The target was a bacterial tetratricopeptide repeat protein, or possibly a single domain of one, and the binder was a 66-residue minibinder with three helices.

Target sequence: MKKILIPIFVAVLVAGCGGSDQAKNTTDKEFQGVRAEQDYVAKGMEYLAESDIPNAIHSFDMAIKQDPTDVENYIVLGQVYLRLQQYGRAGDTFQAATRVEPRNGELYYLVAMARGLEGEKDIAIESAQKSVELFMAQKDEERFKQSVALLKGLTDSQNAPEQEADAVSETASSMQKTVEEDVQNVP

Starting binder sequence: MSEEQRARVVRRLVRRMRRFPRNEEGATRVYEEIIREDEEEMDEDDREFIENIYLVLLDLFFPPPQ

Here is the predicted structure of the unmutated complex.
Amino acid sequence: MKKILIPIFVAVLVAGCGGSDQAKNTTDKEFQGVRAEQDYVAKGMEYLAESDIPNAIHSFDMAIKQDPTDVENYIVLGQVYLRLQQYGRAGDTFQAATRVEPRNGELYYLVAMARGLEGEKDIAIESAQKSVELFMAQKDEERFKQSVALLKGLTDSQNAPEQEADAVSETASSMQKTVEEDVQNVP
Amino acid sequence: MSEEQRARVVRRLVRRMRRFPRNEEGATRVYEEIIREDEEEMDEDDREFIENIYLVLLDLFFPPPQ
């Protein structure tokens, strides 16, 4: 049995900060293709399995354009950007999803994570506060506690910049295993 | 399996892998459920394809420490 997929992400990380993937978004919007939603998610995953990161990102971008109301496609694309350590693009992608589901606390948590890693501390704190607020209103104690821990780490790092930011990332990464994400602190 | 069936299985796997497991063990259970649900329509090539997708999702959502 082949373990091809792990080398794919390692290779991408080494090569990885190119942002040349948006060339065809205009064309897809004009076509309004009907079957392409299913194909684009599956194609994106196929391209990831083949280490074809530009085409994978393009496919997920097309999946979003075909169904802009499905936040799961934004989450997948944002996670790909996080894995590539492209924190600004991850944050932009998650933030776009918050306009689709403005009461989804998980999206604001993901924005806060990405923006914190990007170094945009004010935006990260603001998004973390929103996540805390939403999970409290939903009585989701586990995610509320995770959001409070993230907010506290971001707030502490704003007052003592560098070493507190590392602690926030480590805490968030530990908790993020329960929410399916592990991010690196590499500005 | 048809291309459309493959795509539907992949989308189902992506959504469940995103939503339900808290760790690799949970992710394995999700994968096994997906395989079982369409088992009769999968040949060996289909199974290998879905497994490769699962491994990508595992790395994406439950990455090893770097």

The target site was mostly helical, with nonpolar residues such as M45, L48, I75 and V80 bordered by charged ones such as E46, E72, R83 and E142. The starting binder met it mainly through helices 1 and 3. Every structure and binding outcome described here was computed, and none was measured. Each mutant was made from, and compared with, the best design so far, called the parent. Substitutions always refer to the binder.

V10L+R18Y was far inferior to the starting design by the score. In helix 1, V10 had rested against target A42 and M45, while R18 had lain along target E72 and I75 and formed salt bridges to E72 and E106. The mutant could not be placed reliably on the target, so neither new side chain could be assessed.

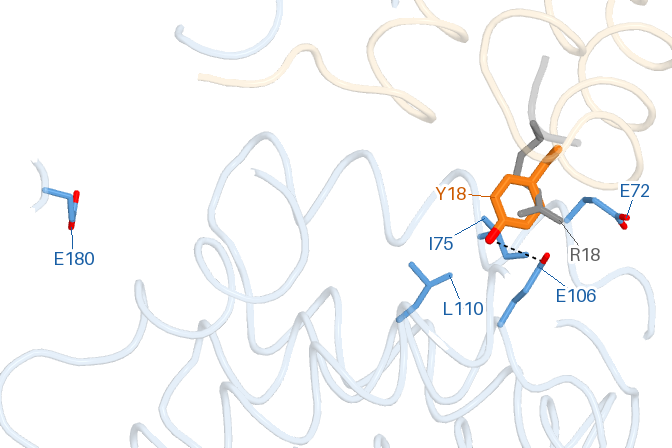
R18Y near target E72, I75 and E106, with the old side chain in gray, the new one in orange and target residues in blue. Dashes in these pictures mark polar contacts in a single prediction; the text counts only contacts that most of the models share.

R15V+I53V+Q66D was predicted to impair binding severely. Valine at position 15 gave up a salt bridge to target D70, and as the binder shifted, its R22 lost another to target E142. The shorter V53 still reached target M45, and residue 66 stayed off the interface. The lost charge pairs were a plausible cause.

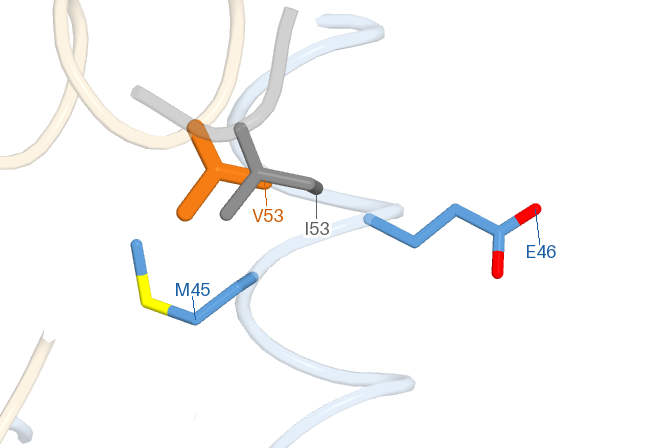
I53V beside target M45 and E46.

By the model, R15W+E51R+I53L was much less likely to bind. Tryptophan found nothing to replace the bridge from R15 to target D70, and position 51 made no lasting contact with either charge. L53 kept target M45, but the binder moved: its F49 gained target A49, while its V56 lost both M45 and A49. The nonpolar packing of helix 3 appeared to have loosened.

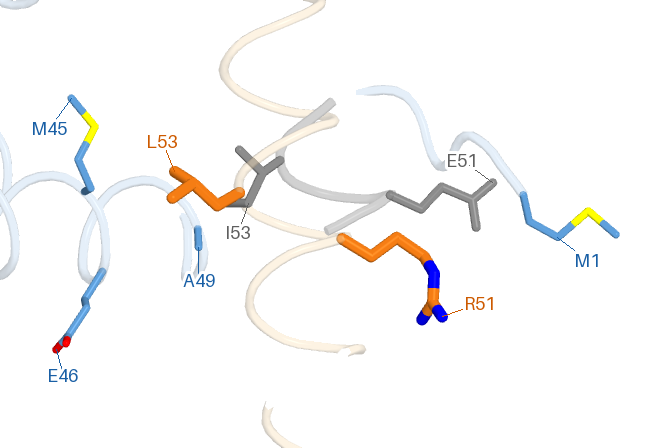
I53L and E51R, with target M45, E46 and A49.

R15G+V56A+F62M was predicted to weaken binding. Glycine lost the bridge to target D70 and only grazed E72. In helix 3, V56 had fitted against target M45, L48 and A49, but alanine reached only A49, probably leaving that patch underfilled. Loop position 62 remained out of contact, and the shifted binder lost the pairing of its R22 with target E142.

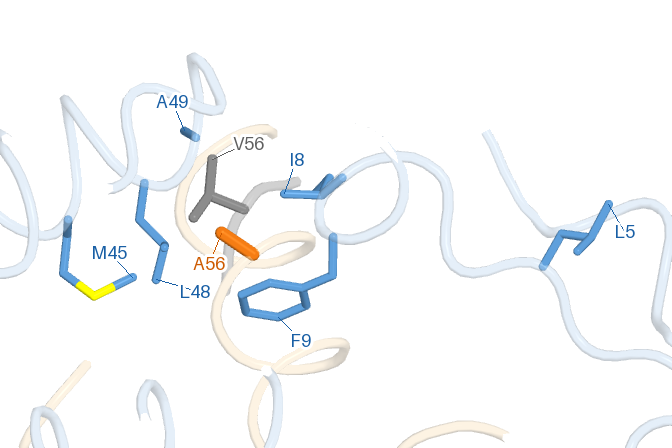
V56A facing target M45, L48 and A49.

V10A+R15Q+L60F scored far below the parent. It shrank the side chain on target A42 and M45, removed the charge paired with target D70, and put a ring where L60 had nestled among target F9, Q79 and V80. No dependable binding arrangement emerged, so these changes could not be weighed separately.

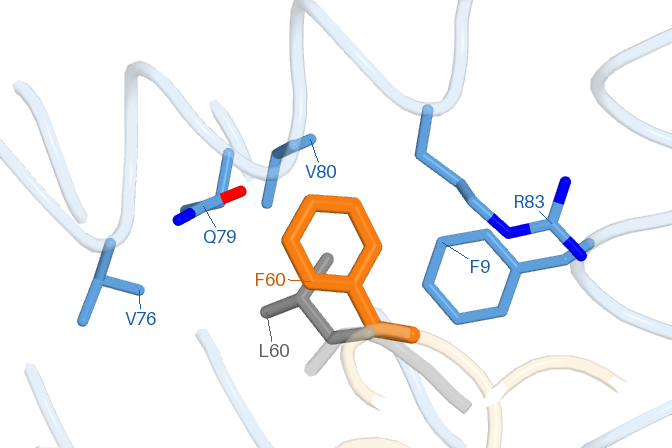
L60F near target F9, Q79 and V80, with the mutant overlaid on the parent's pose.

V10I+R18I+E51R was predicted to strengthen binding greatly. I10 retained target A42 and M45 with a slightly larger side chain, and I18 kept its packing against target E72 and I75 while surrendering the salt bridges to E72 and E106. R51 stayed away from the target. The binder resettled so that its R19 paired with target E72, its V14 reached target V41 and its L60 reached target R83. Better nonpolar fit, with a neighbouring arginine taking over the acid, may have explained the gain, though no substitution was tested alone. This mutant became the parent.

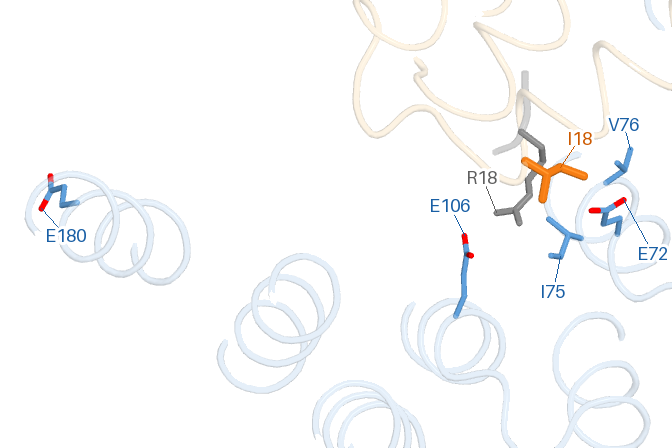
R18I among target E72, I75, V76 and E106.

R11V+R19I was far inferior to the new parent by the score. In helix 1, R11 had only brushed target E37 and D39, and valine packed against Q38 and V41 in a shifted pose. I19, however, traded the salt bridge to target E72 for glancing contact with E72 and R143. The added packing apparently did not compensate.

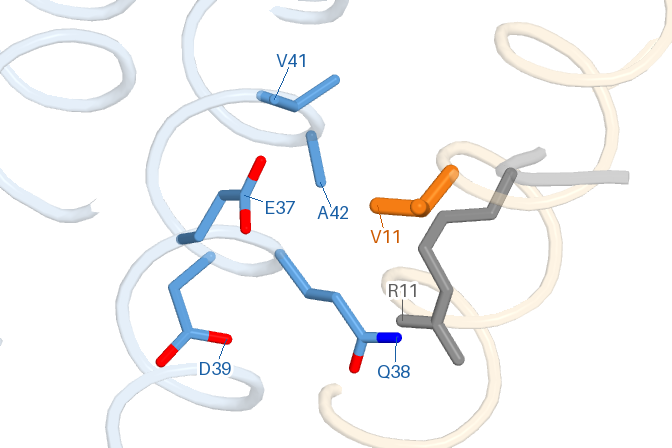
R11V near target E37, Q38, D39 and V41.

For I10V+R22K+L58F, the model predicted much weaker binding. V10 still met target A42 and M45. Lysine at loop position 22, like arginine, lay against target E142 and the like-charged R143, and position 58 touched nothing steadily. The binder even gained contacts, from R19 to target R143 and from P63 to target R83, so the contacts did not account for the decline.

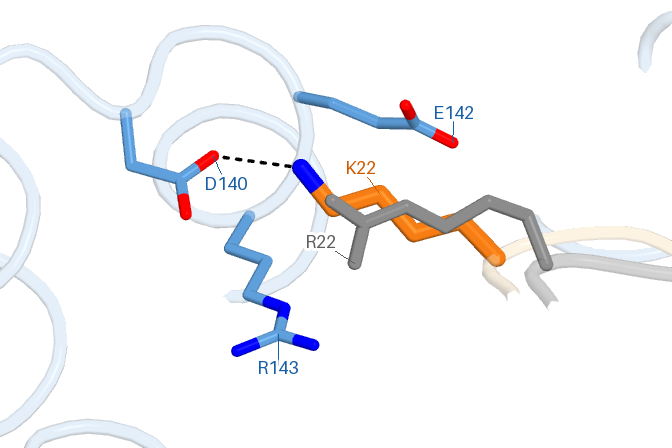
R22K beside target D140, E142 and R143.

R19K+L60V+Q66W was much less likely to bind, by the model. K19 kept its charge but exchanged the bridge to target E72 for a backbone hydrogen bond with target R143. V60 held target Q79 and V80 but lost F9 and R83, and binder F61 left target I75. In the shifted pose, W66 found target M113, G116, L117 and L154, and binder R22 reached target E106 and Y109. These peripheral gains seemed insufficient to offset the central losses.

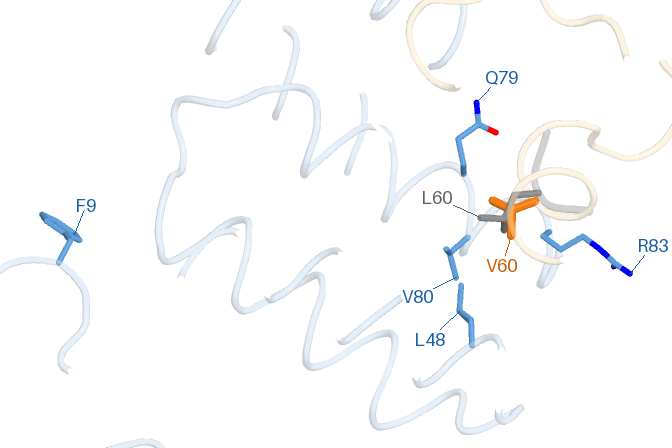
L60V among target F9, Q79, V80 and R83.

A large impairment of binding was predicted for R15Y+L57M+L58H. In this parent, R15 bridged both target D70 and E72. Tyrosine hydrogen-bonded to D70 and leaned on target K29 and E72, but a neutral ring was probably a poor replacement for a cation between acids. M57 kept target M45, and H58 remained uninvolved. As the binder moved, its I10 gained target E46 and its L60 lost target R83.

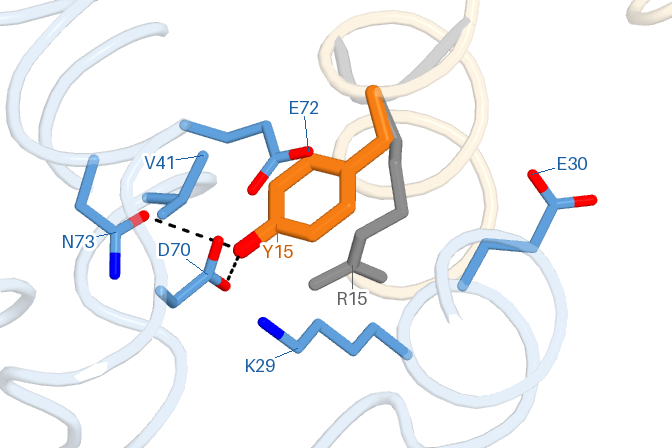
R15Y near target K29, D70 and E72, with the parent overlaid on the mutant's pose.

R22Q+V56I was inferior by the score. Glutamine removed the positive charge next to target R143, but also most of the packing against E142 and R143. I56 kept target M45, L48 and A49 and added target I8. The looser loop contact may have outweighed that addition, or the larger side chain may have contributed to the accompanying shift in pose.

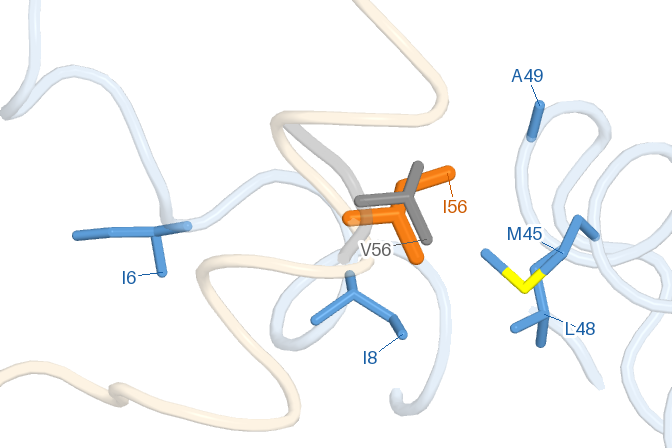
V56I against target I8, M45, L48 and A49.

The model predicted that A7P+T28S+L58Y would weaken binding. A7 had only skimmed target D39 and A42, whereas proline packed against D39. Positions 28 and 58 stayed clear of the target. The binder's loop settled differently, with F20 and P21 engaging target R143 and E142, and R22 leaving target R143 for E106. The contacts offered no clear cause, although proline, which lacks a backbone NH, could have strained helix 1.

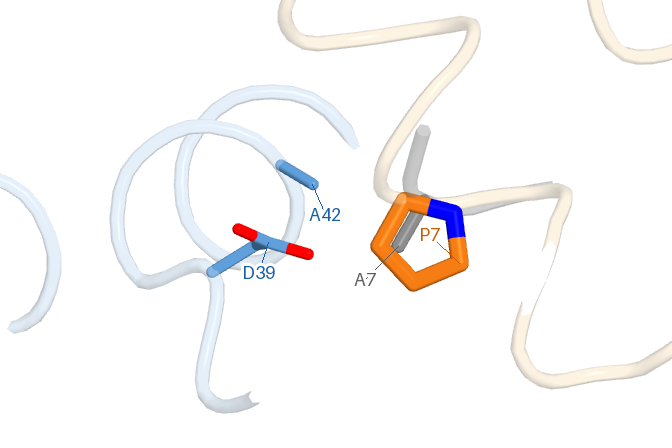
A7P next to target D39 and A42.

With R11F+E24R+L60F, the binder was far less likely to bind, by the model. F11 turned a marginal contact into packing on target E37, Q38 and V41, and position 24 in helix 2 remained off the interface. F60 kept target V80 and R83, adding a backbone hydrogen bond to the latter, but exchanged F9 and Q79 for L48. Binder R15 and R19 formed bridges to target E37 and E106, while R15 lost its bridge to target E72 and I18 its packing there. The bulky rings may have forced a less favorable seating.

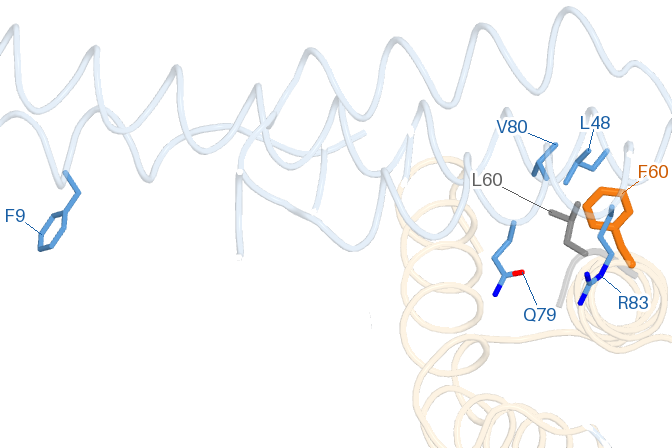
L60F among target F9, L48, Q79, V80 and R83.

E3Y+R51Q was predicted to impair binding. Near the start of helix 1, E3 had made no steady contact, and tyrosine only grazed target K43 and E46. Position 51 touched the target in neither form, and binder I18 gained target V76 after a shift. These contacts left the result unexplained.

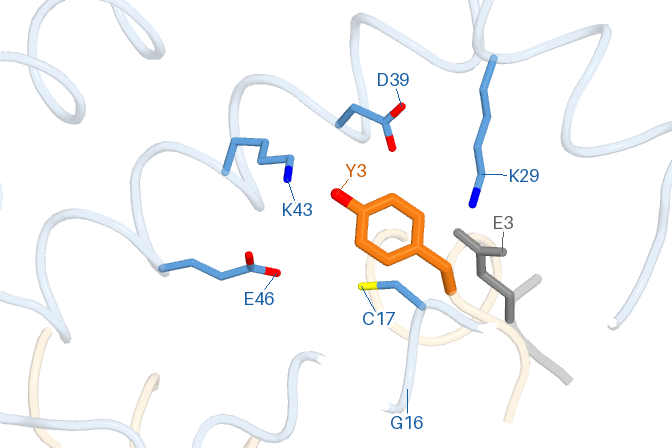
E3Y near target K43 and E46.

E3L+R15W+R22E proved far inferior by the score. L3 found no partner, and W15 replaced the bridges to target D70 and E72 with a faint touch on E72. E22 lost the packing on target E142 and R143 and placed a negative charge near E142. The binder shifted, and its R19 also let go of target E72. Lost attraction and new repulsion along this acidic edge were the likely explanation.

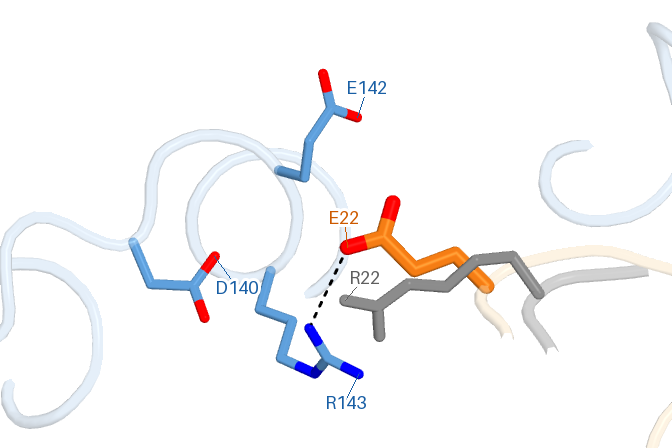
R22E facing target D140, E142 and R143.

A7H+F49K was predicted to improve binding. Where alanine had hardly reached the target, H7 packed against A42 and hydrogen-bonded to E46. F49 in helix 3 had covered target E46, but lysine made no lasting contact. In the adjusted pose, binder R6 formed a salt bridge to that glutamate and I10 packed against it, while R15 lost its packing on target E72. Polar partners probably suited the carboxylate of E46 better than a phenyl ring, although the two substitutions were not separated. Both were carried forward.

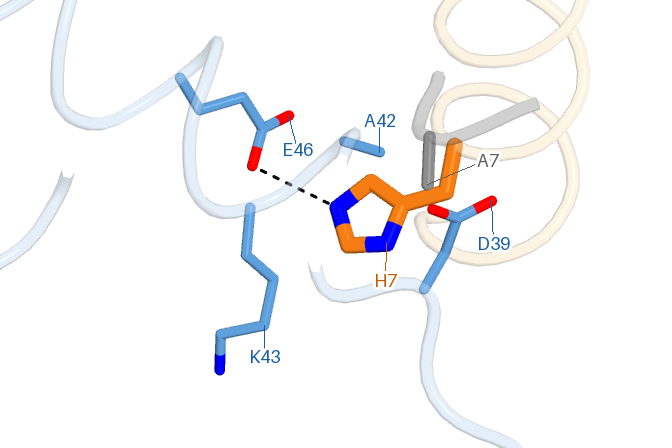
A7H beside target A42 and E46.

The best design overall thus carried A7H+V10I+R18I+F49K+E51R. It was far superior to the start by the score, and its interface was predicted with confidence.

Final binder sequence: MSEEQRHRVIRRLVRRMIRFPRNEEGATRVYEEIIREDEEEMDEDDREKIRNIYLVLLDLFFPPPQ

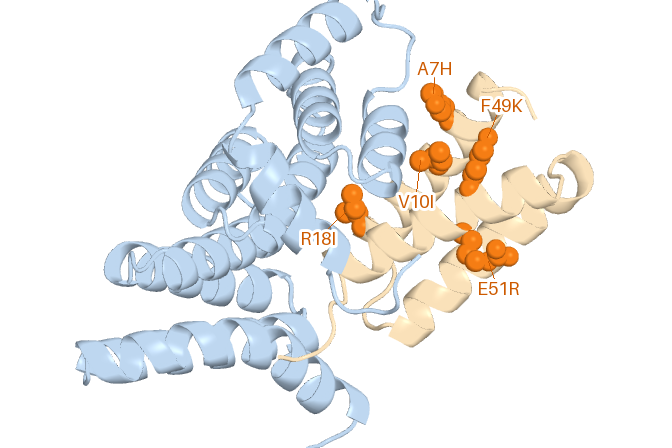
The final complex, with the target in pale blue, the binder in pale orange and side chains that differ from the start as orange spheres.

For this target, the predictions favored a closely fitted nonpolar centre with a polar, largely positive rim, though the combined substitutions made each preference tentative. Binder I10, V14, I53, V56 and L57 surrounded target M45, I18 covered target I75 and V76, and L60 sat among target F9, Q79, V80 and R83, with F61 alongside. Medium aliphatic side chains were favored at positions 10, 18, 56 and 60. At the rim, the preferred pairings were binder R6 and H7 with target E46, R11 with target D39, R15 and R19 near target E72, R22 with target D140 and E142, and D59 with target R83.

The predictions argued against replacing arginine at 11, 15, 19 or 22, changing the size of V56 or L60, putting proline at 7, or bringing an acid near target E142. Every mutant that did so was inferior by the score, including several that gained contacts elsewhere.